# Fitting a minibinder to an Arc family DNA-binding protein

The binder covers a long, largely helical surface of an Arc family DNA-binding protein from Acetobacteraceae. This surface is rich in charged and polar side chains at one end and mostly hydrophobic at the other. All structures and outcomes described here are computed predictions, unverified by experiment.

Target sequence: MAREDSQFRIRLPAELKDALEEAAAASGSSFNAELTDRLSRSFWPRSETDPDRATEILDKKIRYLQQDYENAQFAIDAIIAAIPKIAAQDFVGAEIRSLLIGRLADLENEKKEIDKKLNLLDFRRSRGM

Starting minibinder: NKKKKKKKELVEIIAELIQPFAFLKKRRIINRLELAIDDGDDDEEIEKLKKKLKKLRKIFKKLQKVMEKVAEDPDNLEEGIKELVKLLKEVMS

A model of the two together, with the target as the first chain:
């Protein structure tokens, strides 16, 4: 898809919009990509789709999610290394430590969400290749 | 003396934390931008991602200015630490 593609506004029934959002989230795709893929399949069945390009994009999505997982772990490791260096007795130090601890919890949750997406994309790749 | 040395150490710790988090955030935004282009997302989503990169570049500039201010005059240490905590919150959000 090229950036020179046309843009337009449409109205969708709320139920259809919600279904597309759920499908996009489940497949790790943007809303636009999910909508475009389903519309394309309606006009050009899978046998006419470029499977090499679709495989390349899916592989890239998986690779970037794996990178996000590793980056989240790197950030976790950086926080764990920094906390002992910050004095808890000082008010400012206590604030910083509290911020870092909260971010650890967020990063652990992020890793779990990335794992969920990776499992879905791996399953899609094994089925739709 | 002791308090000043301790504040200088805290400045260094916070600045060292800001840089890797900002780098990782930058990398993630670039990856999302590349995928958005590949997926054919509309211009609104692309511009949203470009705005995030521009905001991140401003954080690097602010960090540089805070470190210069602290280096020029140790009396700026307390204000510098407050500014660095704000930047840390921003890159971690």
């Amino acid at each position: 898809m090229a950036r020179e593609d046309s843009q337009f506004r449409i109205r969708l029934p709320a139920e259809l919009k919600d279904a597309l959002e759920e499908a996009a989230a489940a497949s790790g795709s943007s809303f636009n990509a999910e909508l475009t893929d389903r519309l394309s399949r309606s006009f050009w069945p899978r046998s006419e789709t470029d499977p090499d390009r679709a495989t390349e994009i899916l592989d890239k999505k998986i690779r970037y999610l794996q990178q996000d997982y590793e980056n989240a772990q790197f950030a976790i490791d950086a926080i764990i290394a920094a906390i002992p260096k910050i004095a808890a007795q000082d008010f400012v130090g206590a604030e910083i430590r509290s911020l870092l601890i909260g971010r650890l919890a967020d990063l652990e949750n992020e890793k779990k969400e990335i794992d969920k997406k990776l499992n879905l994309l791996d399953f899609r790749r094994s089925r739709g290749m | 003396n002791k308090k000043k040395k301790k504040k200088k150490e805290l400045v260094e710790i916070i600045a060292e934390l800001i840089q890797p988090f900002a780098f990782l955030k930058k990398r993630r935004i670039i990856n999302r931008l590349e995928l958005a282009i590949d997926d054919g997302d509309d211009d609104e989503e692309i511009e949203k991602l470009k705005k995030k990169l521009k905001k991140l570049r401003k954080i690097f500039k602010k960090l540089q200015k805070v470190m210069e201010k602290v280096a020029e005059d140790p009396d700026n240490l307390e204000e510098g630490i407050k500014e660095l905590v704000k930047l840390l919150k921003e890159v971690m959000s």

The binder's first helix makes most of the contacts. Its L10, I13, I14, L17 and F21 lie against a hydrophobic patch that includes target A75, I79, A82, I86, I96 and L100. Farther along, binder R28, D38 and D39 form salt bridges, while N31 and E34 form hydrogen bonds. The third helix rests on target I96, L99 and their neighbours.

Each mutant is built from, and compared with, the incumbent, meaning the best design so far.

## The middle of the first helix

The first mutant carries P20I. Its predicted affinity is greatly improved over the starting design. Binder P20 only grazes target F74, whereas I20 packs against the aromatic ring. Elsewhere, binder L24 loses its contact with target F74, and binder M92 loses target L100.

Isoleucine offers a larger hydrophobic surface, and it also restores the backbone NH that proline cannot contribute to a helix. The gain plausibly comes from better packing, a more regular helix, or both. P20I is carried forward.

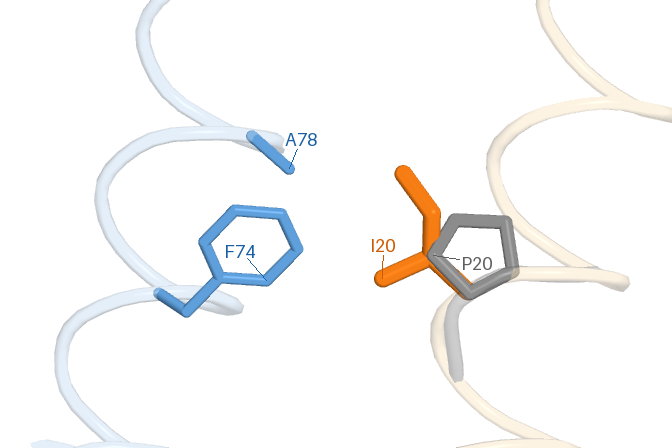
P20I beside target F74 and A78, with the old side chain in gray, the new one in orange and target residues in blue. Each close-up shows one of several predicted models, with close polar atoms joined by dashes; the text counts only contacts that most of the models share.

Together, R27Q and E34D probably leave the binder holding the target about as tightly as the incumbent does. Binder R27 hardly reaches target Q67, while Q27 hydrogen-bonds to target N71. Binder D34 keeps the packing and hydrogen bond that E34 makes with target Y64, and adds a salt bridge to target K60. These new polar contacts bring no evident advantage, and neither substitution is kept.

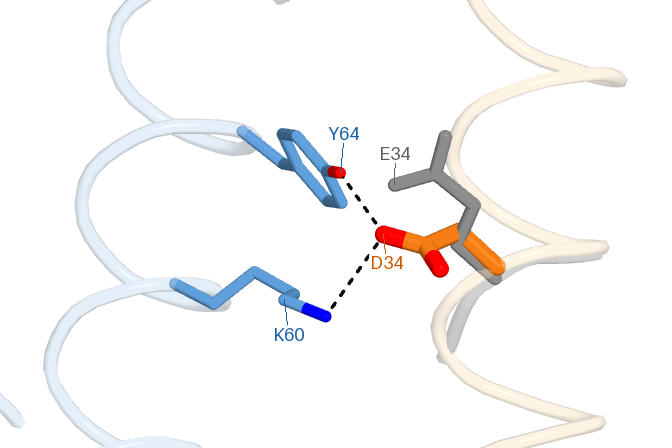
E34D near target K60 and Y64, with the old binder superimposed on the new pose.

With R27Q applied alone, binding is presumably maintained. The glutamine again hydrogen-bonds to target N71. A surface hydrogen bond replaces bonds that both partners could make with water, which may explain why the net return is so small. The incumbent keeps R27.

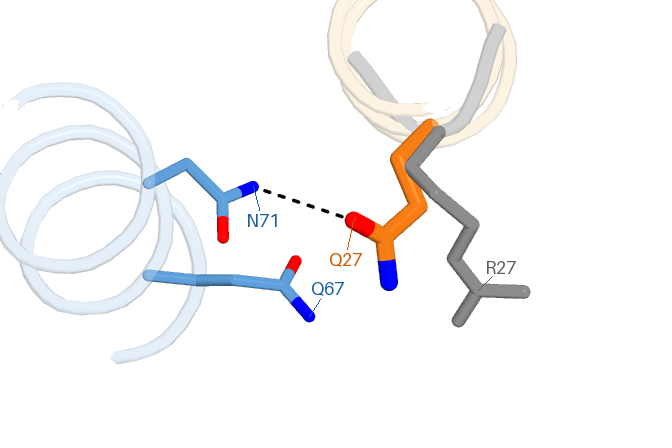
R27Q with target Q67 and N71.

## The flanks of the interface

The M92I mutant is predicted to be much the same as the incumbent in binding. At the end of the third helix, binder M92 lies against target L99 and R103, but the shorter, branched isoleucine keeps only R103. Binder R27 meanwhile settles against target Q67. The contact between position 92 and target L99 appears dispensable, and the incumbent stands.

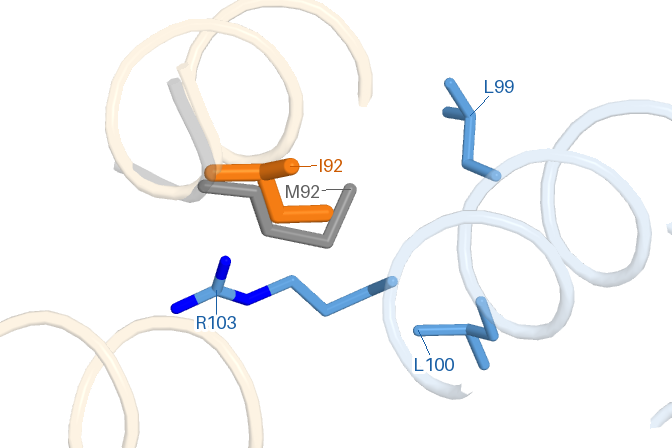
M92I with target L99, L100 and R103.

Swap in D41N and E44P, and the binder is expected to bind much like the incumbent. In the loop after the first helix, binder D41 hydrogen-bonds to target S30, whereas N41 merely brushes target R41. Binder position 44 has no lasting target contact as either residue. Binder D39 exchanges its salt bridge to target K61 for hydrogen bonds with target R46 and S47. This edge seems able to rearrange at little cost, and the pair is set aside.

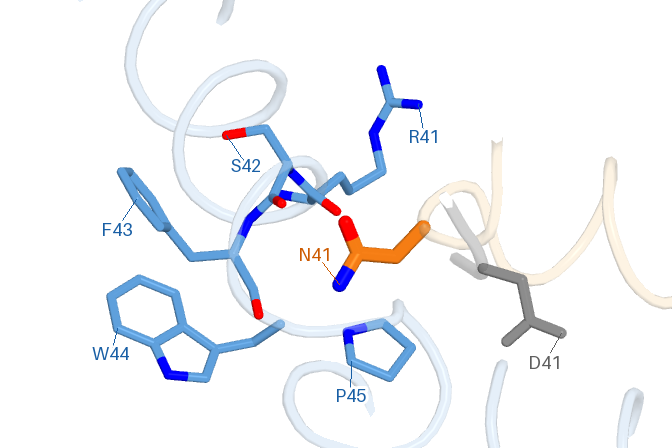
D41N near target R41, S42, F43, W44 and P45, with the old binder superimposed on the new pose.

Upon I14L, the modelled complex forms about as readily as before. Both isoleucine and leucine at binder position 14 pack against target I96. They are equal in size and similarly hydrophobic, and the site apparently accepts either branching pattern. The incumbent retains I14.

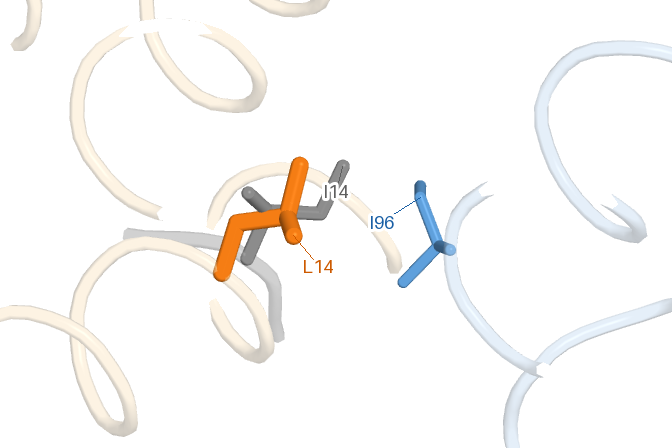
I14L with target I96.

The next mutant combines D39L and I81W. Its predicted affinity is diminished relative to the incumbent. Binder L39 still touches target A33 and gains target I57, but cannot form the aspartate's salt bridge to target K61. On the third helix, binder I81 has only a glancing contact with target V92, while W81 packs against both V92 and I96. Binder L10 loses its own contact with target I96.

The bulky tryptophan may crowd out existing packing, or the leucine may sit poorly beside a charged lysine. The two effects cannot be separated here, and both substitutions are discarded.

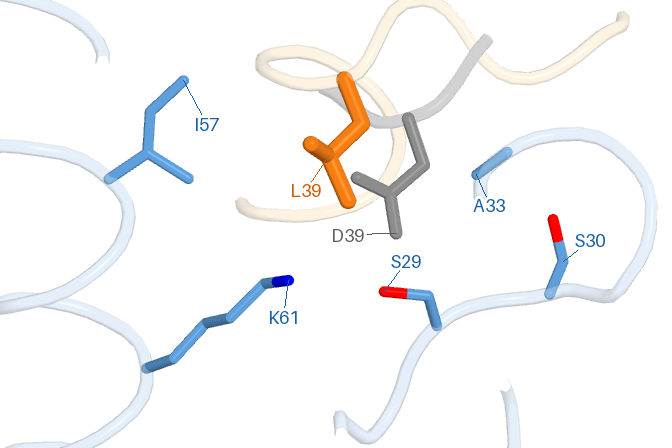
D39L among target S29, S30, A33, I57 and K61.

## Around the end of the first helix

D43N probably leaves the binder attached just as tightly. Binder D43, in the second helix, forms a salt bridge with target R3, and the neutral asparagine makes no persistent contact. An ion pair so near the target's N terminus may be too exposed or mobile to contribute much. The substitution is not adopted.

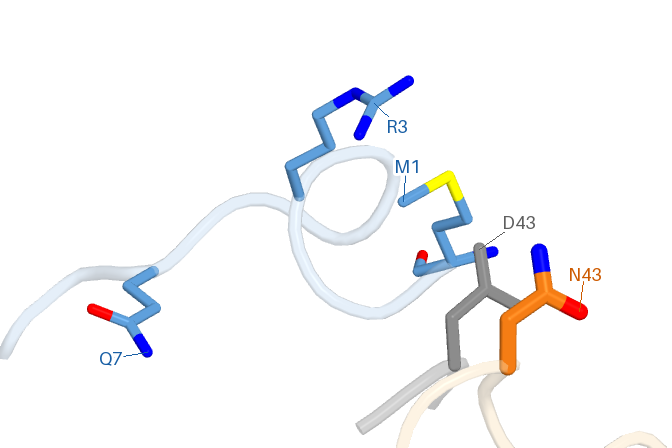
D43N near target M1, R3 and Q7.

With D38Q and D39S applied, predicted binding is again maintained. Binder Q38 replaces the salt bridge to target K60 with a hydrogen bond, packs against target I57 and makes a backbone hydrogen bond to target R53. Binder S39 gives up the contact with target A33 and the salt bridge to K61, only skimming I57 and K61. Neutral polar residues thus seem tolerable here, although a gain at one position could mask a loss at the other. The incumbent is unchanged.

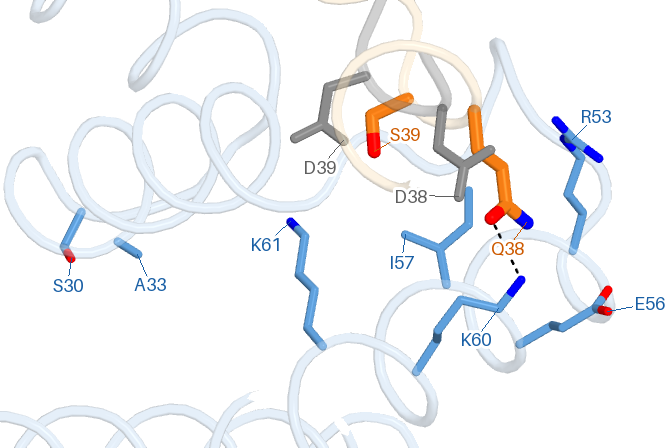
D38Q and D39S with target residues including R53, I57, K60 and K61.

The I37V mutant is, by prediction, no different from the incumbent in binding. Binder I37 scarcely meets target M1, and the smaller valine has no regular target partner. There is little contact to lose, and I37 stays.

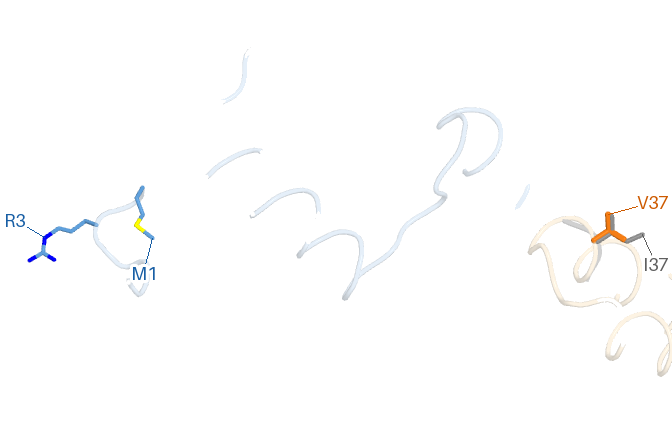
I37V near target M1 and R3.

## Along the face of the first helix

Swap in L17S and L24Y, and the modelled binder ends up weaker. Binder L17 nestles among target A78, A82 and L100, but serine retains only a faint contact with L100. Binder L24 rests on target N71, while Y24 also reaches A72, L107 and E110, hydrogen-bonding to the glutamate. Binder I20 and F21 shift too, losing target F74 and A75 respectively and finding other partners.

Placing a small polar residue in a hydrophobic patch is a likely cause of the decline, though the large tyrosine may also disturb the fit. Neither substitution is carried forward.

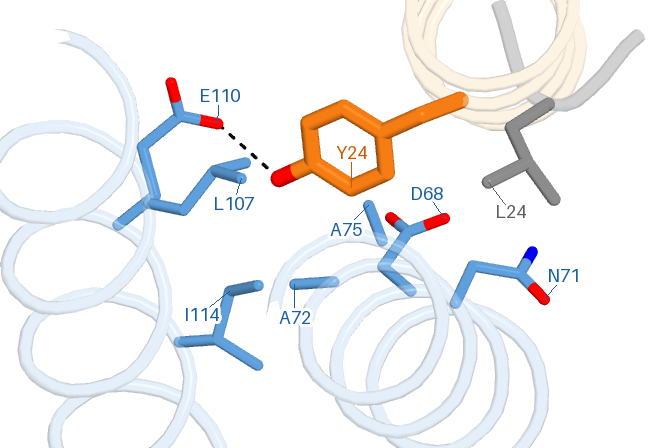
L24Y among target residues including N71, A72, L107 and E110.

Upon E34Q and D41W, the complex is expected to form about as readily as the incumbent's. Binder Q34 loses the hydrogen bond to target Y64 and only brushes the ring. Binder W41 loses the bond to target S30 and finds no stable replacement. Binder D39 once more leaves target K61 for R46 and S47. None of the lost polar contacts appears essential, and the incumbent stands.

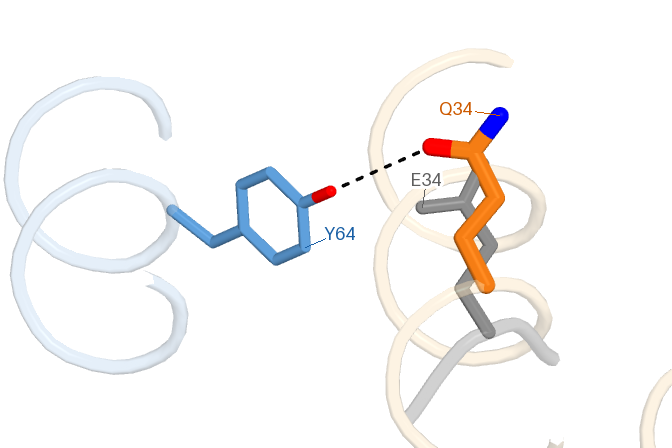
E34Q with target Y64.

Another mutant pairs R28L with E34F. Its predicted affinity falls below the incumbent's. Binder R28 forms salt bridges with target D68 and E110, whereas leucine makes only marginal contact with D68. Binder F34 leaves target Y64 and packs against target A19, A23 and R38, and binder L35 loses target K60.

Since the preceding mutant tolerates losing the hydrogen bond to Y64, the likelier explanations are the removal of a positive charge from an acidic site or a change in fit around the phenylalanine. Neither is tested alone, and both substitutions are dropped.

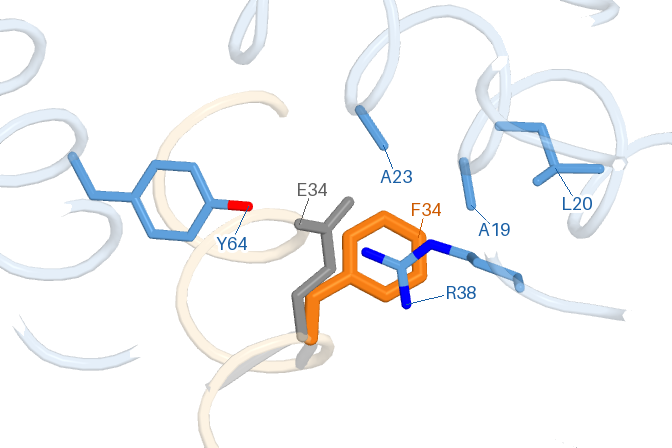
E34F with target A19, L20, A23, R38 and Y64, with the old binder superimposed on the new pose.

The combination of L24N and D39E probably leaves the binder holding the target more tightly. Binder N24 still packs against target N71 and adds a hydrogen bond to its backbone. Binder E39, one methylene longer than aspartate, keeps the salt bridge to target K61 and packs against target I57 in place of A33. The hydrophobic patch adjusts as well: binder L17 trades target A82 for I79, binder I20 gains A75, and binder F21 gains R103.

A compact amide may suit the polar surroundings of N71, and glutamate may combine packing and charge pairing better than aspartate. Credit belongs to the pair, and both substitutions join P20I in the new incumbent.

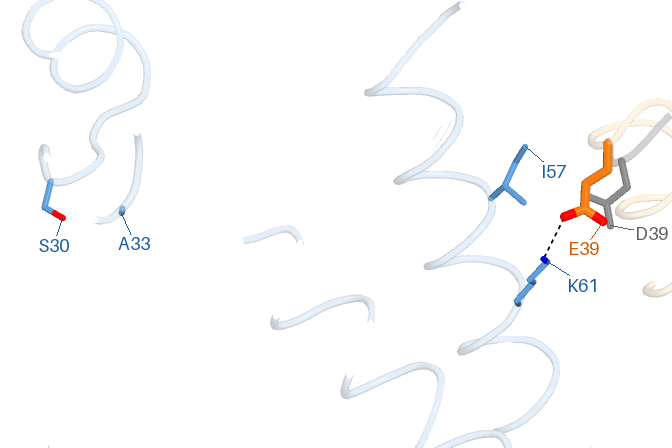
D39E with target S30, A33, I57 and K61.

## The hydrophobic patch and its rim

With F21S applied, binding is presumably maintained. Binder F21 packs against target A75, I79, L100 and R103, yet serine keeps none of these contacts. Binder E78, I81 and K82 instead meet target F91, and binder R28 stops packing against target E110. The new contacts might compensate, but they do not clearly explain why so much packing can be lost. The incumbent keeps F21.

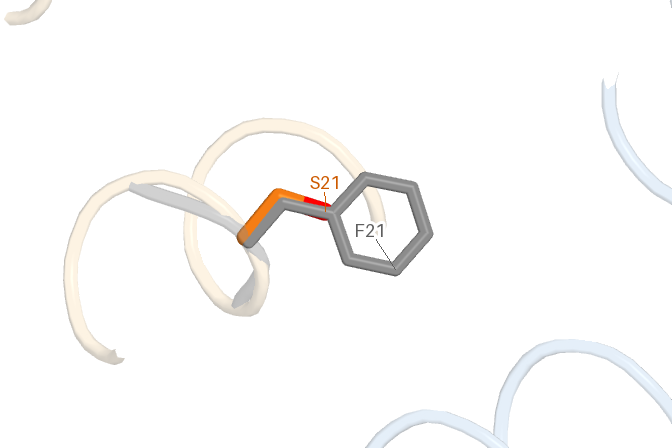
F21S, with the old binder superimposed on the new pose and no target residue close enough to be drawn.

The K89Q mutant is predicted to bind about as well as the incumbent. Binder Q89 preserves the lysine's packing against target L99 but loses its salt bridge to target E95. That ion pair seems to add little, and the substitution is not kept.

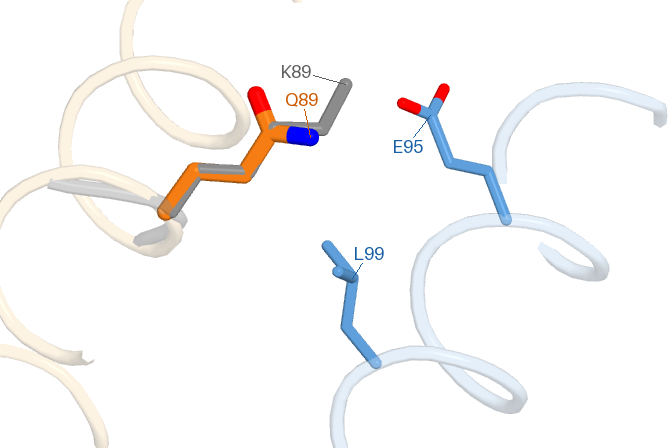
K89Q with target E95 and L99, with the old binder superimposed on the new pose.

## The resulting design

The best design carries P20I, L24N and D39E. It is predicted to bind far better than the starting design, and its interface is modelled with confidence.

Final sequence: NKKKKKKKELVEIIAELIQIFAFNKKRRIINRLELAIDEGDDDEEIEKLKKKLKKLRKIFKKLQKVMEKVAEDPDNLEEGIKELVKLLKEVMS

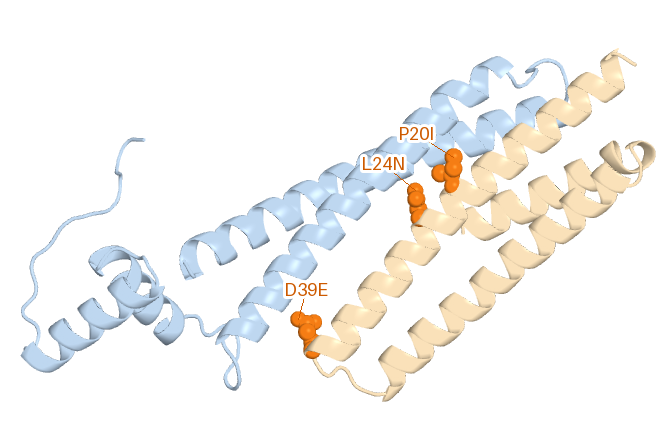
The final complex, with the target in pale blue, the binder in pale orange and the side chains of P20I, L24N and D39E as orange spheres.

## What this target asks of a binder

The predictions favor a continuous first helix whose side chains follow the target's change from hydrophobic to polar. The clearest preference is for isoleucine over proline at binder position 20, against target F74 and A75. Aliphatic residues at binder positions 10, 13, 14 and 17 cover the hydrophobic patch, supported by V85 on the third helix. Binder F21 also packs there, although serine is tolerated.

Toward the polar end, the favored arrangement has binder N24 beside target N71, binder R28 between target D68 and E110, and binder E39 against target I57 and K61. Binder N31 and L35 pack against target Y64, though neither is varied. The evidence for positions 17, 24, 28 and 39 comes only from paired substitutions.

The predictions disfavor L17S with L24Y, R28L with E34F, and D39L with I81W. Each pair removes a well-matched hydrophobic or charged side chain while introducing a bulky aromatic one, a combination best avoided here. Changes to the polar contacts at binder positions 27, 41, 43 and 89 make little predicted difference, so the fit along the face of the first helix deserves attention first.